An isoleucine lies exposed on a strand of our target, a hydrophobic side chain among lysines, arginines and an asparagine. The target is a ribosomal subunit interface protein from Flavobacteriales, and the binder is a nanobody that rests against this strand and its neighbours. Every structure and every effect on binding described here is a computational prediction, not a measurement.

Target sequence: MNISINAIHFRASSRLISFVKHRVASLKKYNSHMDSVKIFLRLENNHLKKNKISEIHVRLPGKNLIVRKRSETFEKSTSLAKSVLVKILAKSKQKLKSLKKD

Starting nanobody: QVQLQESGGGLVQAGDSLRLSCAASGRTSSIFVIGWFRQAPGKEREFVAGIYWSYGYTHYADFVKGRFTISRDNVKNTVYLQMNSLKPEDTAVYYCAADTDDGNDWKAADYDYWGQGTQVTVSS

Co-folded model of the target and the binder:
Amino acid sequence: MNISINAIHFRASSRLISFVKHRVASLKKYNSHMDSVKIFLRLENNHLKKNKISEIHVRLPGKNLIVRKRSETFEKSTSLAKSVLVKILAKSKQKLKSLKKD
Amino acid sequence: QVQLQESGGGLVQAGDSLRLSCAASGRTSSIFVIGWFRQAPGKEREFVAGIYWSYGYTHYADFVKGRFTISRDNVKNTVYLQMNSLKPEDTAVYYCAADTDDGNDWKAADYDYWGQGTQVTVSS
Repeated sequence: MNISINAIHFRASSRLISFVKHRVASLKKYNSHMDSVKIFLRLENNHLKKNKISEIHVRLPGKNLIVRKRSETFEKSTSLAKSVLVKILAKSKQKLKSLKKD
Repeated sequence: QVQLQESGGGLVQAGDSLRLSCAASGRTSSIFVIGWFRQAPGKEREFVAGIYWSYGYTHYADFVKGRFTISRDNVKNTVYLQMNSLKPEDTAVYYCAADTDDGNDWKAADYDYWGQGTQVTVSS
């Protein structure tokens, strides 16, 4: 599984990069066929406190999932986006189990 | 600040095809996802198909089973739903909706803007 982090038009600290990598690395627990995870970090309009966007792209065989969250920090936005992805991936796993029992 | 207009519905026979259109206007650059939903009488709206506005990736409800295809024309700011092999069970009002905020659960509650709907009736 390949993880890439892209800071769009700003320079991300090594601490931020490490946090984001660590946070999303666990996503592979929910699908062993996960090809890659790409994270795009963006600053939106400096007038707003909630202007730190984390957009996470998960590539699966035949499928792409994208979740976007914004908050006051990139760390929080990344954690929120991961939480939605965990929910989606867990639902897909549950559905497959149900179909097999039939 | 997004307006959506559906078109292309009508009365067809089982096995026929229809193409629905969803024209987007206003602040279309703010759109994250466009989704098609449908609502039969006495039922709740259900997700049919969705497309990530900028990225073009698609997602389909299980009942579609390859019969429908969602696509986008970037120049016209229009999303299409090509519906093939129509069945009487597909009879419903079809709505397009736009999600301009966070999240992507393919649930109606995630969508901020809705069109007025277009009727699709499939006779046996």

Residues are numbered sequentially along each chain, not by an antibody convention. The isoleucine is the target's I66, and at the start the nanobody surrounds it with F32 from CDR1 and Y52, Y55 and Y57 from CDR2. CDR3 adds hydrogen bonds to the target's backbone and salt bridges to its R70 and K87. Each mutant is made from the best design so far and compared with it.

We begin with Y52G+Y57L, in CDR2. Y52 lies against the target's I66 and hydrogen bonds to its backbone, while Y57 covers the target's N64 and I66. The predicted binding outlook is positive, and this mutant becomes the best design so far.

The nanobody shifts its position. G52 only grazes I66, but L57 keeps the tyrosine's partners and also reaches the target's H57. The binder's F32, V33 and Y55 gain contacts with the target's E55, I66 and F40, respectively. In exchange, Y55 loses its hydrogen bond to E55 and its contact with I66, and the binder's D101 loses a salt bridge to the target's R70. Removing bulky rings may let the loop settle more snugly, though this comparison cannot divide the credit between the mutations.

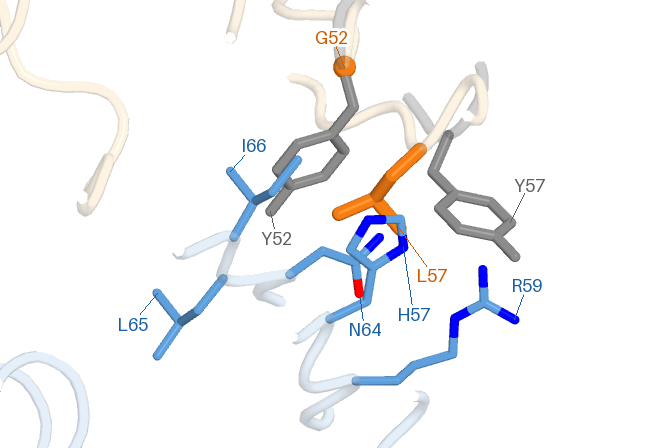
Y52G+Y57L near the target's H57, N64 and I66, with the old binder laid onto the new pose, old side chains in gray, new ones in orange and target residues in blue. Only one of the repeated predictions is pictured each time, with dashes for its possible hydrogen bonds; only those that persist from model to model count as bonds in the text.

W106Q changes a CDR3 tryptophan that rests on the target's N64 and I66 and hydrogen bonds to the backbone of N64. With this mutation, affinity is expected to decrease sharply. No reliable bound arrangement emerges, so there are no new contacts to read. Glutamine can donate a hydrogen bond too, which suggests that the missing ingredient is the broad face of the indole ring.

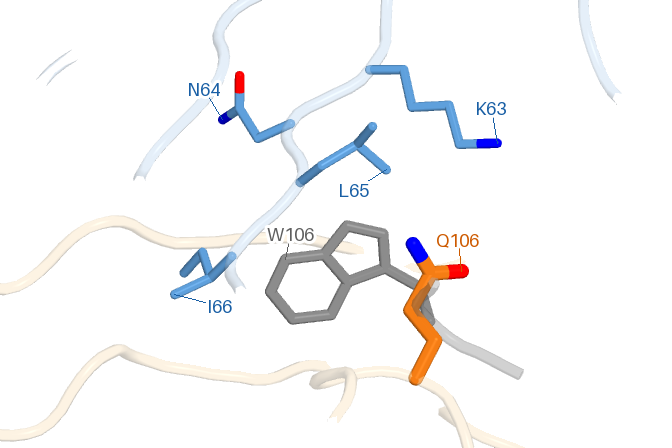
W106Q beside the target's K63, N64, L65 and I66.

L57Y puts tyrosine back where leucine touches the target's H57, N64 and I66. Swapped into the best design so far, it severely impairs predicted binding, and the nanobody can no longer be placed with confidence. This isolates one of the earlier mutations: with glycine at binder position 52, the leucine matters. A compact aliphatic side chain probably fits the shifted loop better than a long, rigid phenol.

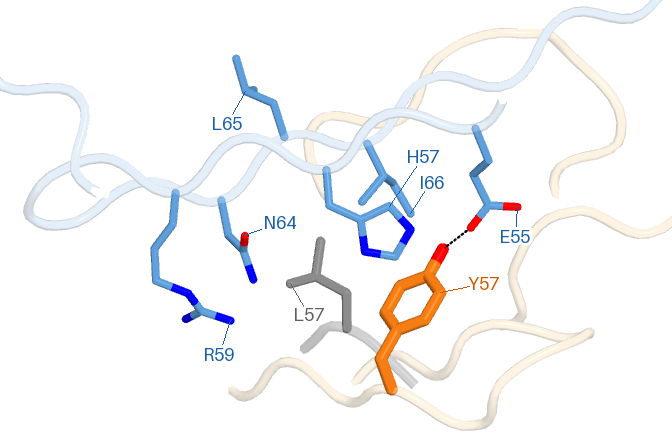
L57Y with target residues including H57, N64 and I66.

L57Y+D101L makes the same replacement over the target's H57, N64 and I66, and also changes a CDR3 aspartate that has a backbone hydrogen bond with the target's R68. It would seem that the pair leaves predicted affinity far lower. Again there is no trustworthy complex. L57Y is enough to account for that, so we learn only that D101L does not rescue it.

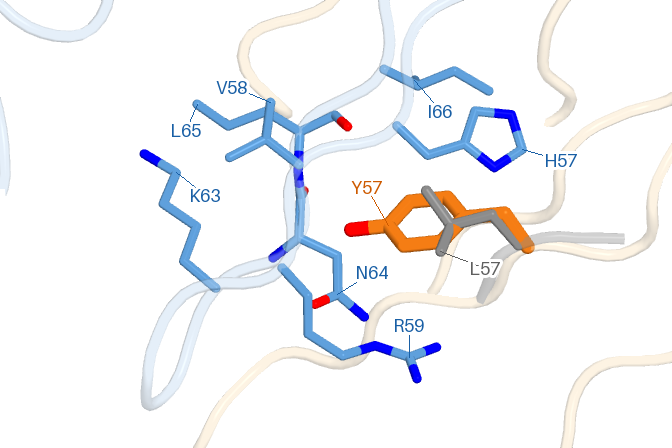
L57Y from the double mutant, laid onto the earlier design's pose near the target's H57, N64 and I66.

Now take H59S+W106Q. In CDR2, H59 leans on the target's K63, while W106 covers the target's N64 and I66, and both hydrogen bond to the N64 backbone. What happens to modelled binding is that it goes down.

S59 touches N64, and Q106 keeps the hydrogen bond but not the tryptophan's packing, which again points to the ring. CDR3 gains contacts with the target's R70, but a salt bridge to its K69 disappears, and the binder's V33 and N104 lose their hold on I66. The contacts do not clearly explain why this pair suffers less than W106Q alone.

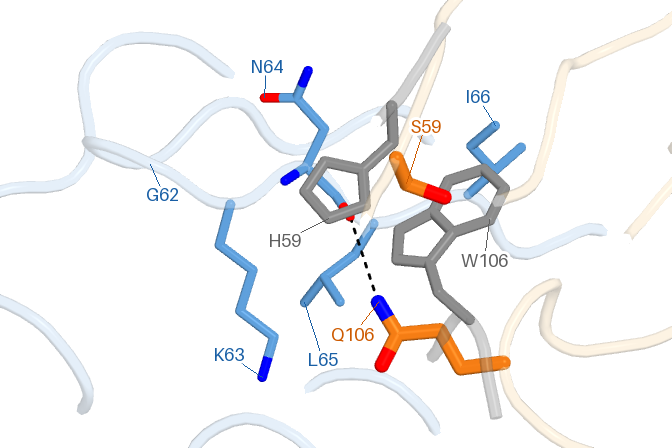
H59S+W106Q along the target's G62 to I66.

V33L+D105H enlarges a CDR1 valine that touches the target's I66 and replaces a CDR3 aspartate that forms a salt bridge with the target's K63. The computed outlook is strongly negative, and the binding mode becomes uncertain. Leucine may crowd I66, and histidine cannot offer the lysine a negative charge, but either mutation could be responsible.

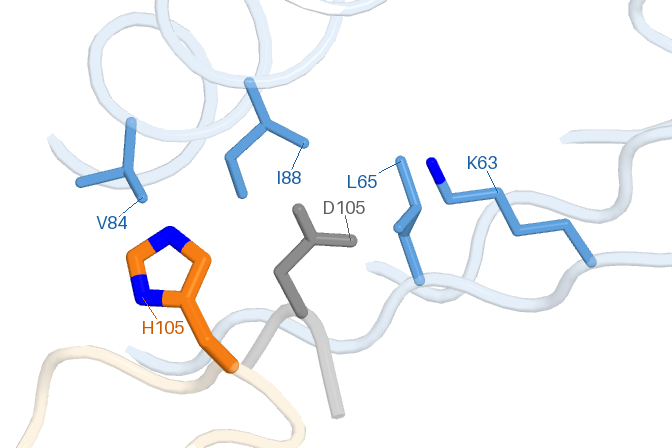
D105H among the target's K63, L65, V84 and I88.

In F32S+D101N, the outgoing phenylalanine spreads across the target's E55, I66, V67 and R68, and the aspartate has its backbone hydrogen bond with R68. With both replaced, affinity is predicted to decrease. S32 merely brushes I66 and R68, and N101 hardly reaches R68. The binder's I31 gains a backbone hydrogen bond with R68 and its D102 meets the target's V84, apparently without making up the difference. Lost hydrophobic cover is a plausible cause, although D101N may contribute.

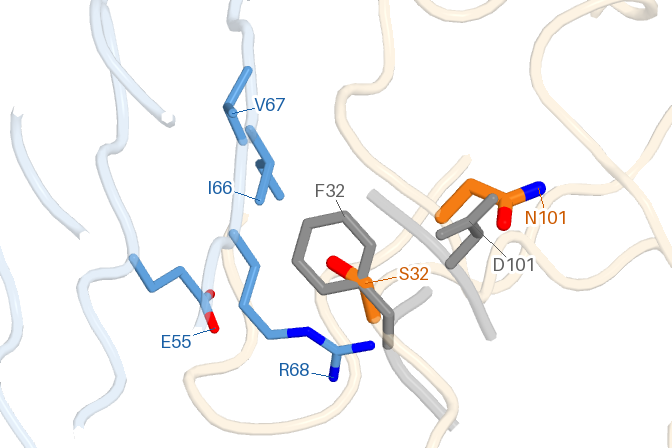
F32S+D101N with the target's E55, I66, V67 and R68.

L57K puts a charged side chain where leucine meets the target's H57, N64 and I66. Introduced into the best design so far, it greatly weakens modelled binding and leaves no dependable pose. Lysine lacks leucine's branched hydrophobic tip, and its charge may be costly to bury, especially with the target's R59 nearby.

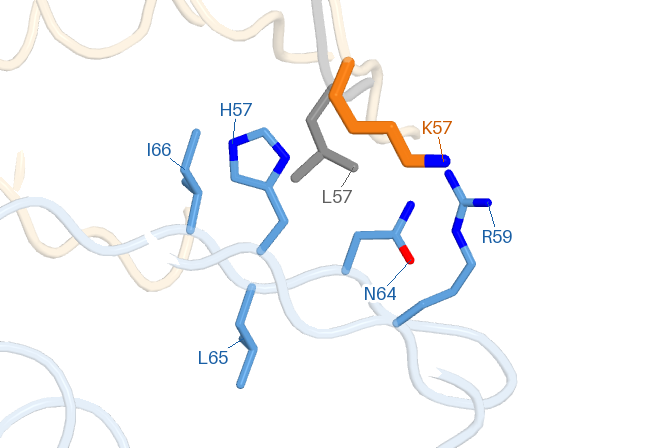
L57K laid onto the earlier design's pose, near the target's H57, R59, N64 and I66.

L57F+G103A replaces the same leucine with an aromatic residue and adds a methyl group to a CDR3 glycine that skims the target's I66, V67, R68 and V84. The pair appears to leave computed affinity lower.

The nanobody moves. F57 touches the target's H57 and I66 but not its N64, and A103 makes a backbone hydrogen bond with the target's K100. The binder's H59 and N104 gain packing, while its V33 leaves I66 and its Y55 loses contacts with the target's R42 and H57. Extra bulk at either mutated position may push the loops out of place.

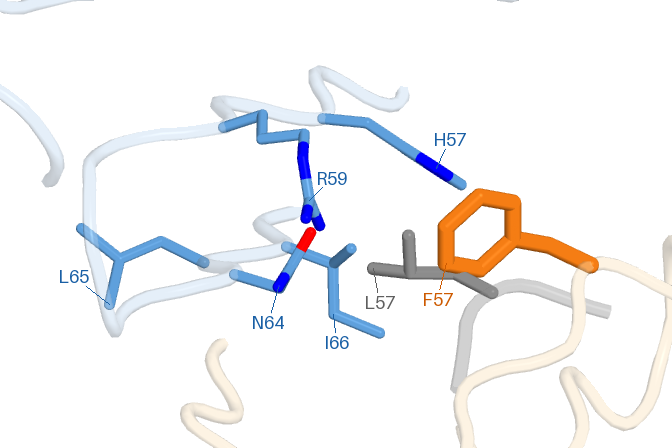
L57F facing the target's H57, N64 and I66.

G52T+L57V places beta-branched residues in CDR2, where glycine grazes the target's I66 and leucine spans its H57, N64 and I66. Here predicted binding goes down steeply, and no convincing complex forms. Threonine may take up room or backbone freedom that glycine provides, and valine may be too short to stand in for leucine. We cannot tell these effects apart.

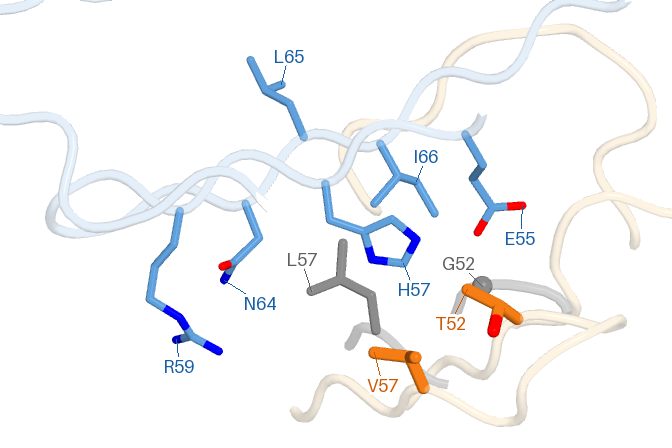
G52T+L57V near the target's E55, H57, N64 and I66.

S30E brings a negative charge to a CDR1 position in only faint contact with the target's R68. The predicted outlook is neutral, and the serine stays. E30 makes a backbone hydrogen bond with R68 but no salt bridge. Its side chain probably remains in solvent, a reminder that opposite charges in the same neighbourhood do not necessarily pair.

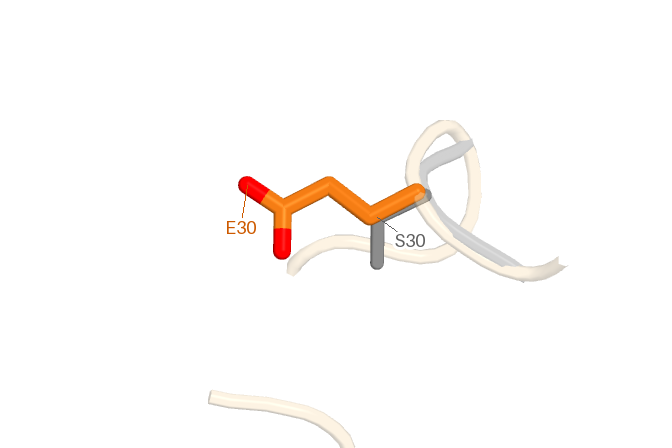
S30E, with no target residue close enough to be drawn.

D102E lengthens a CDR3 aspartate that lies against the target's R68 and K69 and forms a salt bridge with K69. With this mutation, affinity is expected to stay about the same, so it is not carried forward. E102 keeps the packing and salt bridge with K69 but no longer rests on R68. Preserving the charge may be what makes the extra length tolerable.

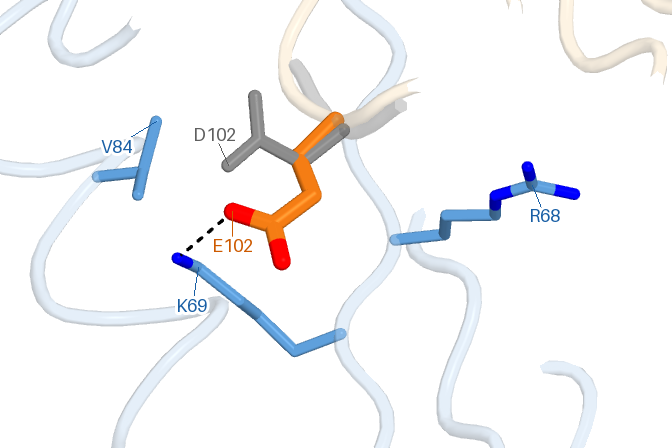
D102E beside the target's R68, K69 and V84.

F32L+S54R changes the phenylalanine covering the target's E55, I66, V67 and R68, along with a CDR2 serine that scarcely meets the target's R42 and E55. Swapped in together, the mutations boost predicted binding, and both join Y52G+Y57L in the best design so far.

L32 keeps the ring's partners except V67, and R54 packs against the target's R42. Like charges ordinarily repel, but arginines can stack their flat guanidinium groups or lay their stems side by side, so the added contact may outweigh the repulsion. This mutant alone does not show which mutation helps.

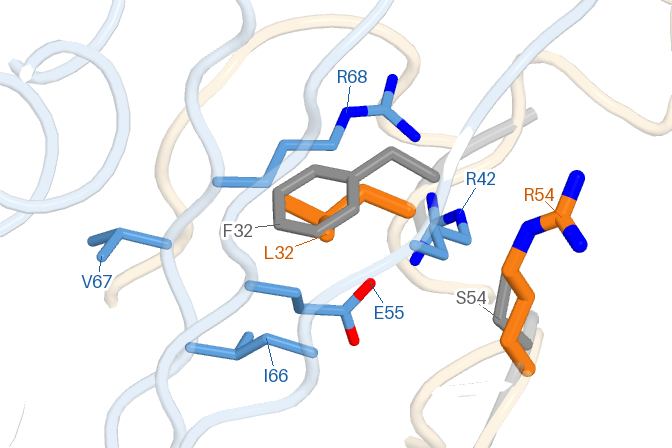
F32L+S54R with the target's R42, E55, I66 and R68.

G52Y+R54S restores two starting residues, replacing the glycine that grazes the target's I66 and the arginine that lies against its R42. It would seem that this leaves modelled affinity much lower, with no well-defined pose. The loop may no longer have room for a tyrosine, or it may miss the arginine's packing, or both.

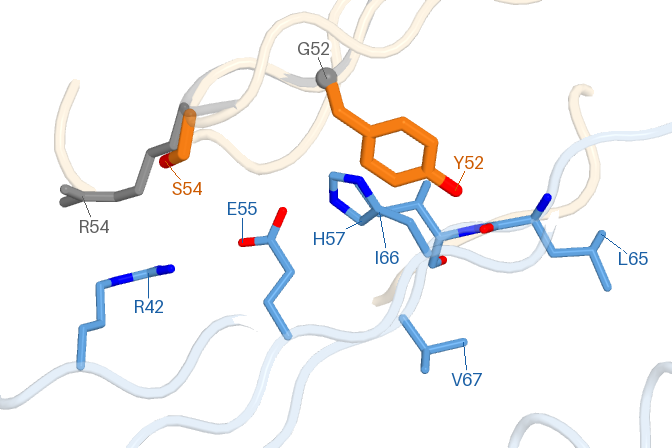
G52Y+R54S laid onto the earlier design's pose, near the target's R42, E55, H57 and I66.

Consider Y55D+D105I. The binder's Y55 lies across the target's I8, F40, E55 and H57 and hydrogen bonds to its R42, while the binder's D105 pairs with the target's K63. What happens to predicted binding is that it falls a long way, and the nanobody finds no reliable seat. Aspartate cannot cover the surface that tyrosine does, and it would bring a negative charge toward E55. That is a likely cause, but the lost charge at binder position 105 may share the blame.

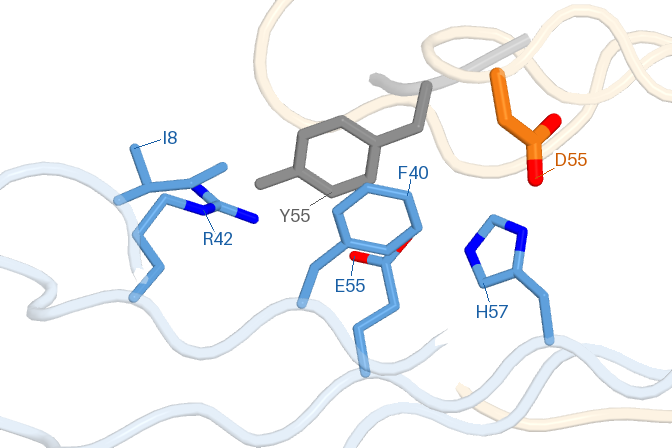
Y55D against the target's I8, F40, R42, E55 and H57.

D112T removes a charge from a CDR3 position that has no lasting contact with the target. The computed binding outlook is positive, and the mutation is added to the best design so far. T112 has no lasting contact either, so the interface does not explain the gain. An effect on loop shape or overall charge is possible, but that is conjecture.

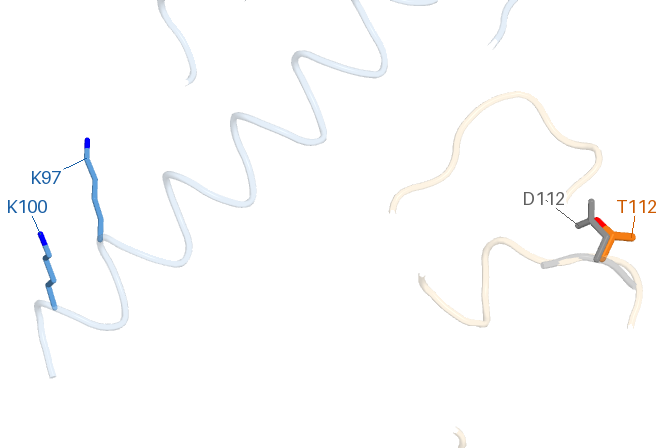
D112T with the target's K97 and K100.

R54S, on its own, takes away the arginine that rests on the target's R42. In this event, affinity is predicted to decrease greatly. S54 makes only glancing contact with the target's R42 and E55, and in CDR3, T100 loses a backbone hydrogen bond with the target's R68. This isolates the arginine's value in the present design. Its packing, or its support for the overall pose, seems to be worth more than the repulsion costs.

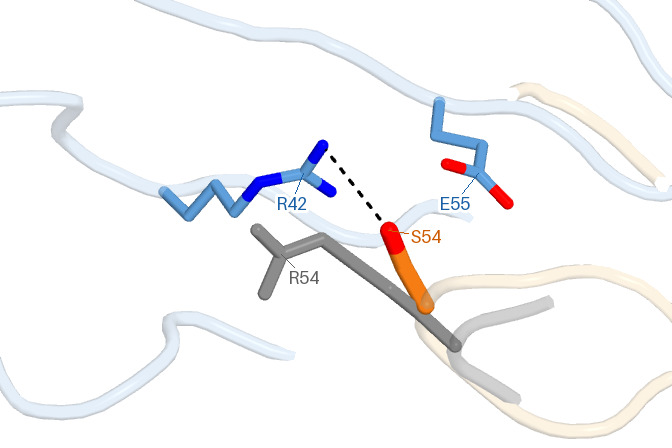
R54S beside the target's R42 and E55.

I31P+L32T alters neighbours in CDR1, where I31 just brushes the target's R68 and L32 lies on its I66 and R68. Placed in the best design so far, the pair badly impairs computed binding. P31 remains peripheral, while T32 touches and hydrogen bonds to R68 but gives up I66. A polar contact may be poor payment for hydrophobic cover, and proline may also constrain the loop unfavourably.

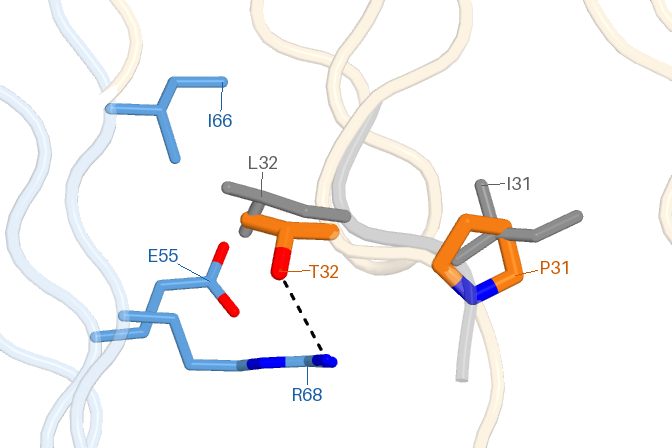
I31P+L32T near the target's E55, I66 and R68.

L57G+T100S removes the leucine side chain, which now touches the target's H57 and N64, and trims the threonine that has a backbone hydrogen bond with the target's R68. The mutations appear to leave predicted affinity far lower, and the complex cannot be modelled with confidence. Serine could in principle keep a backbone bond, so suspicion falls on the gap left by leucine, though neither mutation is tested alone.

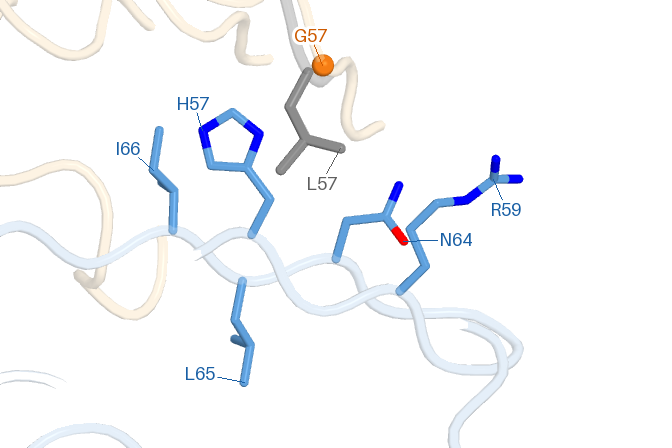
L57G laid onto the earlier design's pose, near the target's H57, N64 and I66.

The best design overall carries F32L+Y52G+S54R+Y57L+D112T. It is predicted to bind far better than the starting nanobody, and its interface is modelled with moderate confidence.

Final nanobody: QVQLQESGGGLVQAGDSLRLSCAASGRTSSILVIGWFRQAPGKEREFVAGIGWRYGLTHYADFVKGRFTISRDNVKNTVYLQMNSLKPEDTAVYYCAADTDDGNDWKAADYTYWGQGTQVTVSS

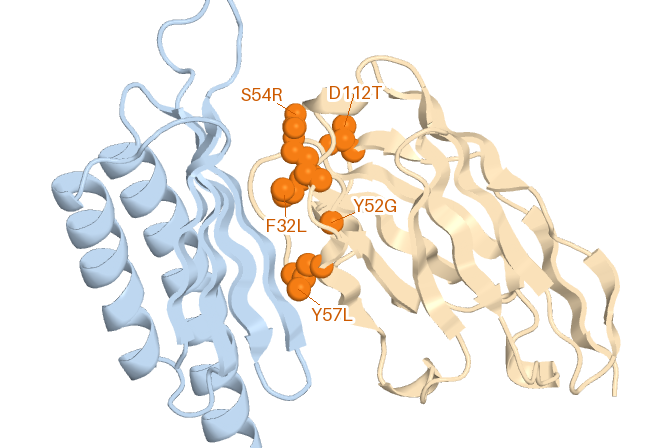
The whole final complex, with the target in pale blue, the binder in pale orange and the side chains that differ from the start as orange spheres.

What does this target want from a binder? The predictions favor hydrophobic cover over its I66, supplied by the binder's L32, V33 and W106, together with backbone hydrogen bonds along the strand that carries its N64, I66 and R68. In CDR2 they favor leucine at position 57, against the target's H57 and N64, and arginine at position 54, against the target's R42 despite the shared charge. Single mutations give the clearest support to R54, L57 and W106, and also favor threonine over aspartate at binder position 112, away from any steady contact. Evidence for glycine at binder position 52, a hydrophobic residue at 32, aspartate at 105 and tyrosine at 55, over the target's F40, comes only from paired mutations.

The predictions tolerate glutamate at binder position 30 and either acidic residue at 102, facing the target's K69. They argue against tyrosine or lysine at binder position 57, serine at 54 and glutamine at 106. With less certainty, they also disfavor phenylalanine or smaller residues at 57, added bulk at 52, and small polar residues at 32 or 55.